The site on this flavin reductase family protein, from Variovorax sp. WS11, posed a mixed chemical problem. Nonpolar side chains lay among lysines, arginines, acids and serines, so a nanobody had to cover greasy surface while leaving nearby polar groups with partners or access to water. All structures and changes in binding described here came from computation, not experiment.

Target sequence: MSAVHDSKQFRGALSAFATGITVVTSRSSEGQDFGLTATSFNSVSLDPPMILWSLDRKSSNAEAFAKTGAFAVHVLASDQEHVCKQFSTKGIDRFAGLGCGRGYAEVPVIPGCAAVFECRIAHRYEGGDHVIMVGEVHSFTSGQKDPLVFYRGKICDPFLQPNA

Starting nanobody: QVQLQESGGGLVQAGGSLRLSCAASGSISSIYVMGWYRQAPGKEREFVAAILTATSSLYADSVKGRFTISRDNAKNTVYLQMNSLKPEDTAVYYCAVDHVFRDYLVYWGQGTQVTVSS

Here is the predicted structure of the unmutated complex.
Amino acid sequence: MSAVHDSKQFRGALSAFATGITVVTSRSSEGQDFGLTATSFNSVSLDPPMILWSLDRKSSNAEAFAKTGAFAVHVLASDQEHVCKQFSTKGIDRFAGLGCGRGYAEVPVIPGCAAVFECRIAHRYEGGDHVIMVGEVHSFTSGQKDPLVFYRGKICDPFLQPNA
Amino acid sequence: QVQLQESGGGLVQAGGSLRLSCAASGSISSIYVMGWYRQAPGKEREFVAAILTATSSLYADSVKGRFTISRDNAKNTVYLQMNSLKPEDTAVYYCAVDHVFRDYLVYWGQGTQVTVSS
């Protein structure tokens, strides 16, 4: 059957799937920290432990991710909208004031997240206008904080539900 | 596409105030950061302030305490209140909309001139 031709309607349909918001960080071979926001995180495997996310080929970070061997995926907590904003703002030091530490392969790690997955890159698969980044999880942490939730184009707080 | 309409620039004496506005129109099906950048003659465009939600704003060090960014989501409009203006603030001020998840999607206004006389 004919393919979807209206990208706005397609993105609308995709937005019905509730996700978290993640920040994916890495460190370039030249020692520069970088990162971006993403909603494409998903699990892949339990044995070995693997996750994925999709990198837009047009991303300003695409060349750096092509040359790195590791990344960390941060599931943002409900109190971390400021982290989402900071990694979405151009022309600033995106790591300033966040109290980042160093993790696997010297990748910057943002504290206070709902979860963090520190990975070596296992595969890069072509996915149209994206590259599917598959990471084998070297280590992870799990916080007890509620996650930041993204649904139908909006950051939501499902934990402040009105009485039904 | 997103279209941006800036207003509020002009000439002001040092120590004075101006309020810039930027209205965003068009269909936006995702979340974005609204912000202000400025470019003085002979310099690169630099970050001034950005806002994602009413409680989530960020400022360049050079403007902290003097400038306040705010947002009216019902009107898709961002404001920049500029107080205690200095001649060093003289620049063309640009409104920008940065897509949160597609980092290559940046929409720019045409700019509004702010001139601060000594």

Residues are numbered sequentially along each chain, not by an antibody scheme. Every mutation was made in the nanobody, and each design was compared with the working design, the best one so far.

At the start, F101 in the nanobody's CDR3 lay against the target's I21, T37, A38, T39 and F150. CDR1 and CDR2 met the target helix bearing K85, while framework residues Y37 and F47 covered the target loop from T89 to I92.

The first design combined R102I, D103E and Y104R in CDR3. R102 had lain against the target's like-charged R11, D103 had hydrogen-bonded to its S59, S60 and K90, and Y104 had touched its D56 and K58, with a hydrogen bond to D56. The combination was predicted to be harmful. I102 still touched R11, and R104 formed salt bridges with the target's D56 and D129, but the contact with K58 and the bond to K90 disappeared. These losses may have outweighed the better charge pairing, though no single mutation could be blamed.

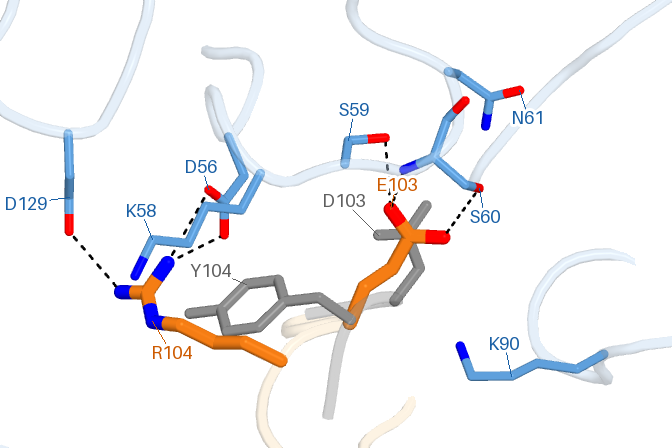
D103E and Y104R are shown near the target's D56, K58, S60 and D129, with old side chains gray, new ones orange and target residues blue. Here and below, any dashes link polar atoms that lie close in one sampled model; the description keeps to bonds found in a majority of the models.

D103E was then tried alone, lengthening by one carbon the acid that bonded to the target's S59 and S60. It was predicted to destabilize the complex. The glutamate gained a salt bridge with the target's R94 but gave up one bond to S60, and neighboring Y104 lost its bond to D56. The extra length probably disturbed the fit of the loop in this setting.

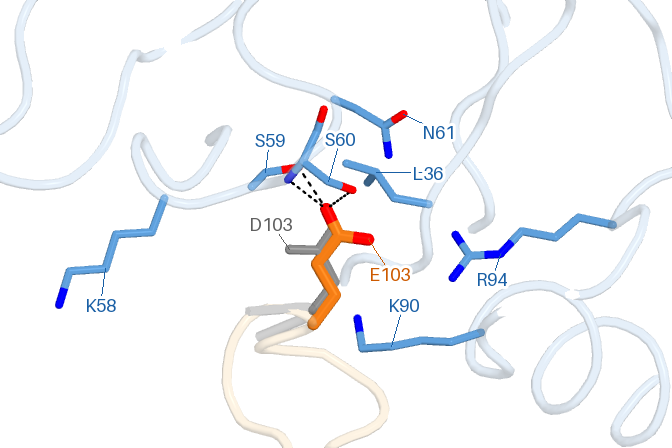
D103E is shown with the target's S59, S60, K90 and R94.

Y104A removed the ring that rested on the target's D56 and K58, along with its hydroxyl. The mutation was predicted to be damaging. No reliable binding arrangement emerged, so the idea that the ring helped seat CDR3 remained an inference.

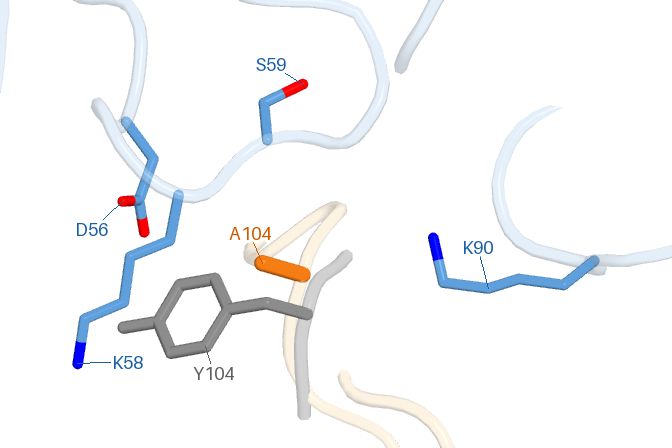
Y104A is shown beside the target's D56 and K58.

T53K, V100S and V106Y came together. T53 had touched the target's E81, V100 its T37 and S88, and V106 its K90. This design was predicted to be very harmful, and the nanobody could not be placed with confidence. Without dependable contacts, the harm could not be divided among the three mutations.

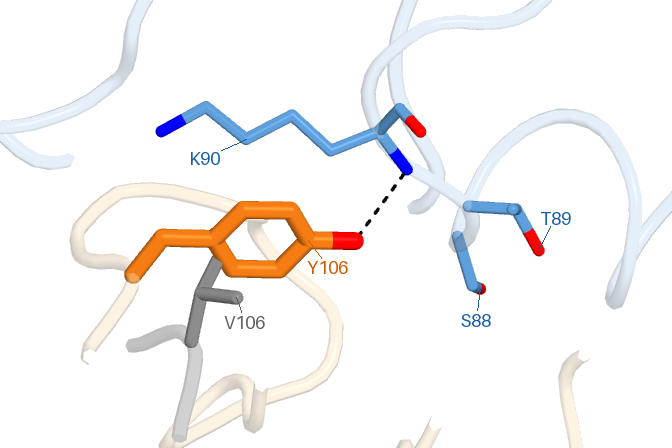
V106Y is shown with the target's S88, T89 and K90.

Y104D put an acid in place of the tyrosine that bonded to the target's D56 and leaned on its K58. The prediction was a less stable complex. The aspartate still touched K58 but brought its negative charge close to D56. That repulsion and the missing ring plausibly outweighed new links from the nanobody's D103 to the target's N61 and R94.

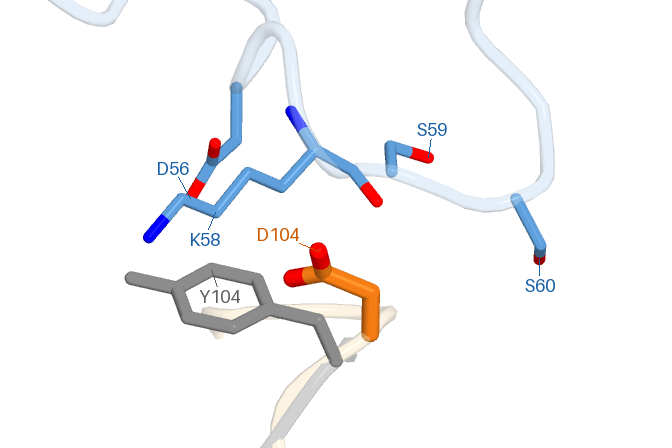
Y104D is shown near the target's D56, K58 and S59.

A50E enlarged a CDR2 alanine that only grazed the target's K85 and T89. It was predicted to destabilize the complex severely, and no trustworthy binding geometry was found. A nearby lysine can make an acid look attractive, but there may have been too little room here for a long, charged side chain.

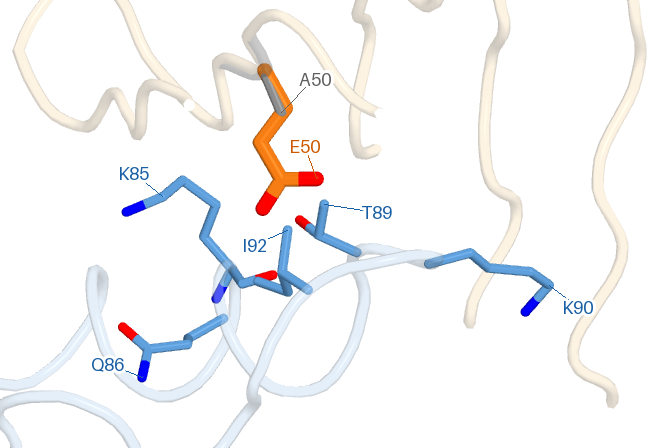
A50E, overlaid on the working design's pose, is shown with the target's K85, T89 and I92.

The next design carried L52M, S57N and Y104S. L52 had rested on the target's C84 and K85, S57 had brushed K85, and Y104 had met D56 and K58. Together the mutations were predicted to be damaging. Yet M52 extended its reach to the target's E81 and I155, the N57 backbone bonded to K85, and S104 kept both of the tyrosine's partners. The nanobody's I31 lost the target's I155 and D103 lost a bond to S60, but the contacts gave no clear explanation.

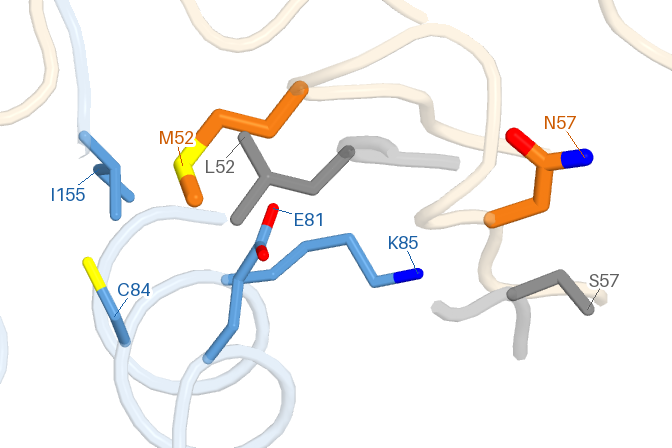
L52M and S57N are shown with the target's E81, C84, K85 and I155.

I31M, L52R and V100L altered one nonpolar residue in each CDR. I31 had covered the target's F150 and I155, L52 its C84 and K85, and V100 its T37 and S88. The set was predicted to be highly damaging, and the complex had no convincing pose. An arginine beside K85 could have been repelled, although crowding by either of the other mutations was also possible.

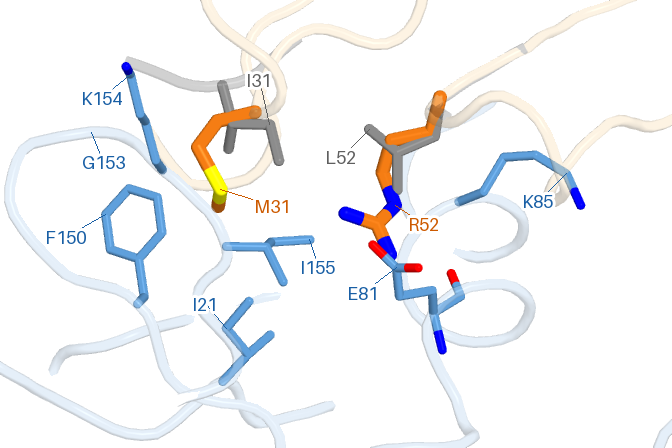
L52R and I31M, overlaid on the working design's pose, are shown near the target's K85, F150 and I155.

I31N and V33I were then combined with D103E. I31 had lain on the target's F150 and I155, V33 on its K85 and S88, and D103 had bonded to S59, S60 and K90. This combination was predicted to stabilize the complex greatly, and it became the working design.

N31 hydrogen-bonded to the backbone of the target's G153, I33 kept the valine's partners with one more carbon, and E103 bridged to R94. The backbones of the nanobody's S30 and L52 also gained bonds to K85, while V100 left the target's T37. Because D103E alone had been unfavorable, the gain probably depended on one or both CDR1 mutations, perhaps through a better seating against the K85 helix.

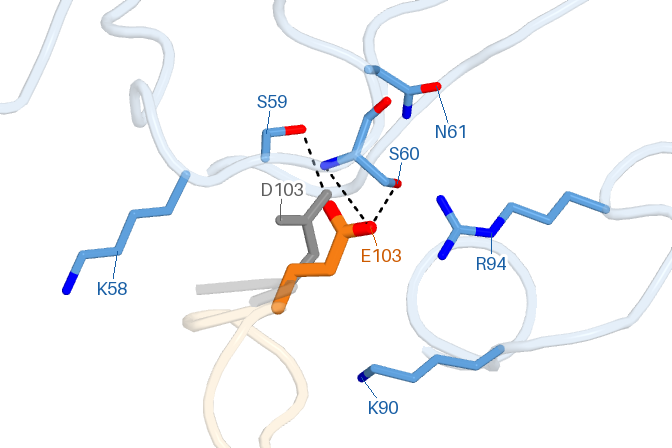
D103E is shown among the target's S59, S60, N61 and R94.

I33D placed a charge where isoleucine lay against the target's K85 and S88. It was predicted to be very harmful. The aspartate did form a salt bridge with K85, but it lost S88, and the nanobody's D98 lost its own bridge to the target's K90. Taking a carboxylate out of water is costly, and the new ion pair apparently did not repay that cost or replace the nonpolar packing.

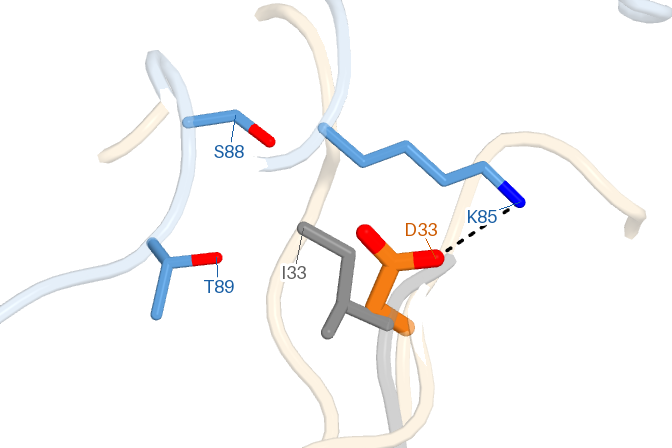
I33D is shown with the target's K85, S88 and T89.

D98Q exchanged the CDR3 aspartate that paired with the target's K90 for a longer, neutral amide. The mutation was predicted to be advantageous and was carried into the working design. Q98 hydrogen-bonded to the backbone of the target's S88 and K90 and lay against T89 and K90, although E103 lost its bond to K90. An amide can both donate and accept hydrogen bonds, which probably suited this stretch of backbone better than a charge did.

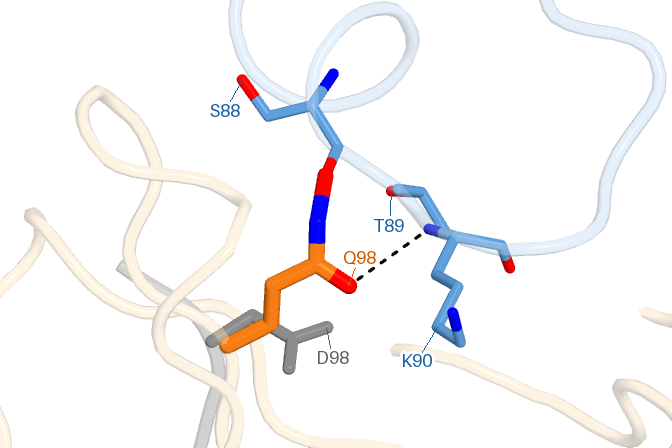
D98Q is shown beside the target's S88, T89 and K90.

S30T, T53Y and S56L enlarged three small residues. S30 had bonded through its backbone to the target's K85, T53 had touched E81 and H82, and S56 had just reached H82. The result was predicted to be strongly destabilizing. T30 added a bond to the backbone of the target's I155 and L56 settled on H82, but Y53 lost H82, and the nanobody's L52 lost both H82 and Q86. The added bulk may have shifted CDR2 on the helix.

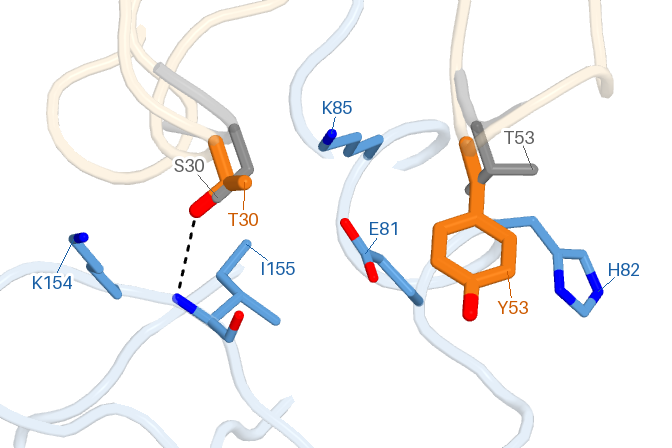
S30T and T53Y are shown with the target's E81, H82, K85 and I155.

Y32W enlarged a CDR1 ring that made only glancing contact with the target's K85. It was predicted to be harmless but brought no clear gain, and it was not kept. Tryptophan stayed just as peripheral, which probably explained the indifference, even though the nanobody's S30 gained a bond to the backbone of the target's I155.

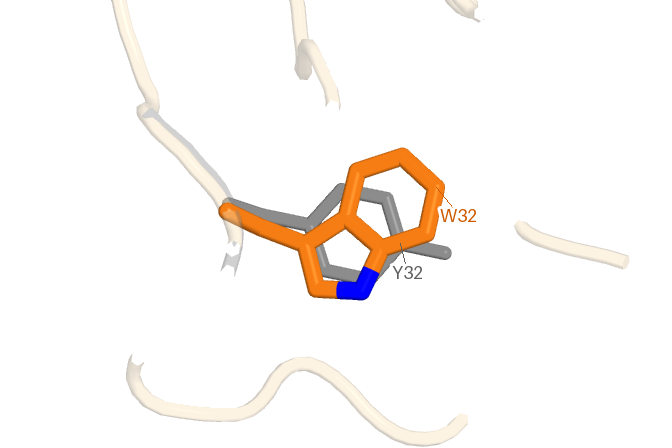
Y32W is shown with no target residue close enough to be drawn.

Another design joined Y32S, I33F and L58T. Y32 had skimmed the target's K85, I33 had rested on K85 and S88, and L58 on Q86. These mutations were predicted to be harmful. F33 added the target's T89, but S32 and T58 held no lasting contact, and the nanobody's S30, L52 and F101 each lost a contact with the helix. Either the larger ring or the two smaller side chains could have loosened the fit.

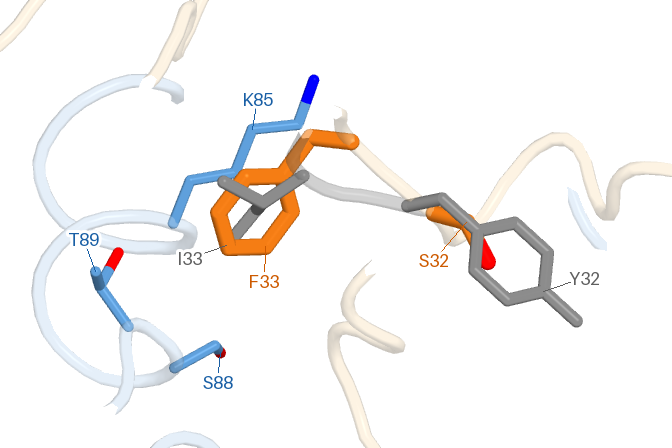
I33F and Y32S are shown near the target's K85, S88 and T89.

I33A, L52G and Y104S trimmed three side chains at once. I33 had touched the target's K85 and S88, L52 its H82, K85 and Q86, and Y104 by now only K58. The trimming was predicted to be severely damaging, and the binding mode was left uncertain. Losing so much packing surface was a likely cause, though the share of each mutation was unknown.

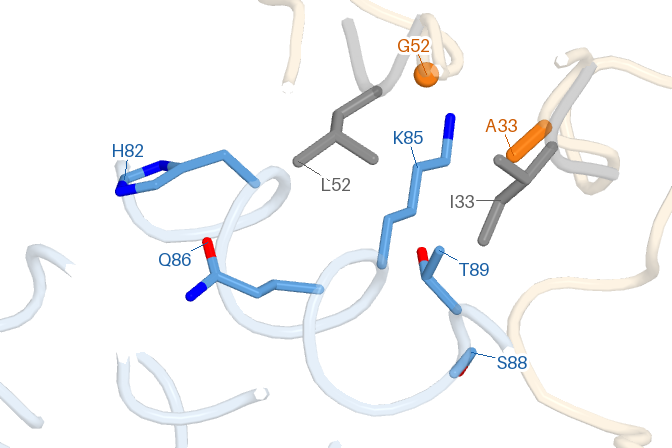
L52G and I33A, overlaid on the working design's pose, are shown with the target's H82, K85, Q86 and S88.

L58E made an acid of the leucine lying against the target's Q86. It was predicted to destabilize the complex. The glutamate hardly reached the target's Q86 and I92, and the nanobody's L52 lost H82. A charged group probably preferred water to the surface that leucine had covered.

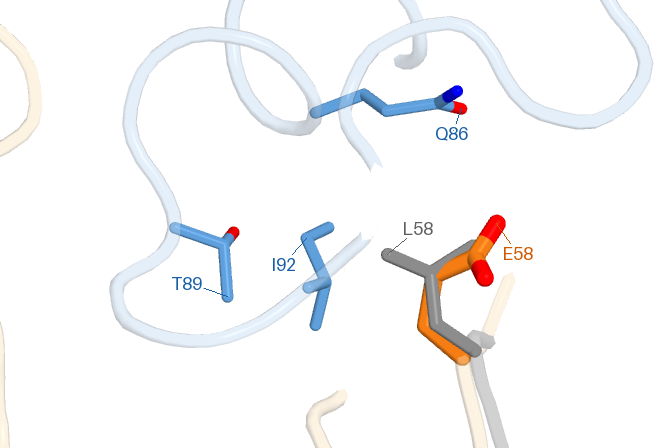
L58E is shown with the target's Q86, T89 and I92.

L58I moved the branch point of that same leucine beside the target's Q86. It was predicted to be tolerated, with essentially no change, and the working design stayed as it was. Isoleucine kept the Q86 contact, suggesting that nonpolar bulk mattered more here than exact shape.

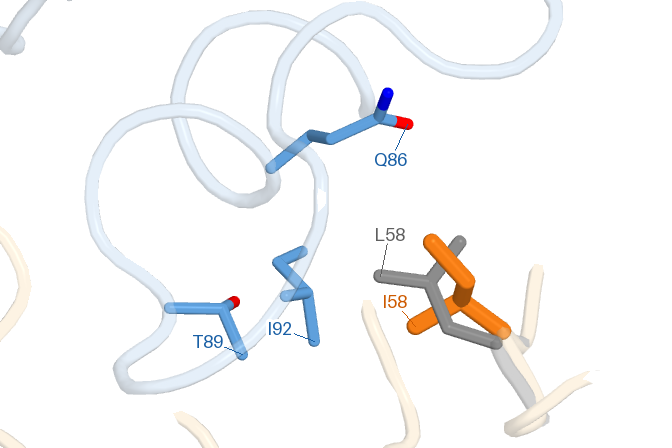
L58I is shown next to the target's Q86, T89 and I92.

The best design overall was the one completed by D98Q, carrying I31N, V33I, D98Q and D103E. Its interface was modelled with confidence, and it was predicted to bind far better than the starting nanobody.

Final nanobody: QVQLQESGGGLVQAGGSLRLSCAASGSISSNYIMGWYRQAPGKEREFVAAILTATSSLYADSVKGRFTISRDNAKNTVYLQMNSLKPEDTAVYYCAVQHVFREYLVYWGQGTQVTVSS

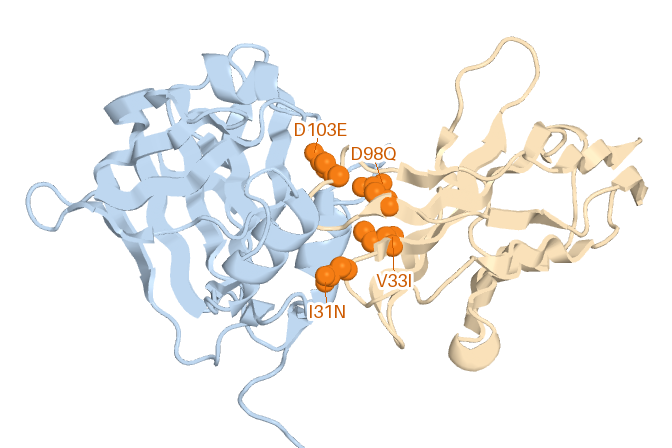
The whole final complex is shown with the target pale blue, the nanobody pale orange and the side chains that differ from the start as orange spheres.

The predictions favored a binder that held the target's K85 helix with medium-sized nonpolar side chains, namely I33, L52, V100 and leucine or isoleucine at 58. The nanobody's F101 covered the target patch around I21, F150 and I155, and its Y37 and F47 covered the K90 loop, although these three aromatic residues were never varied. Neutral amides suited the target's backbone, with Q98 at S88 and K90 and, less certainly because it was never tested alone, N31 at G153. An acid at 103 met the target's S60 and R94, but glutamate was favored only alongside the CDR1 mutations. Tyrosine at 104, beside the target's K58, was preferred to every replacement tried.

The predictions argued against acids at nanobody positions 33, 50, 58 and 104, against enlarging several residues around the helix at once, and against stripping away its packing partners. Despite the target's many charges, a new salt bridge did not by itself make a better design, and close packing with hydrogen bonds to the backbone appeared to matter more.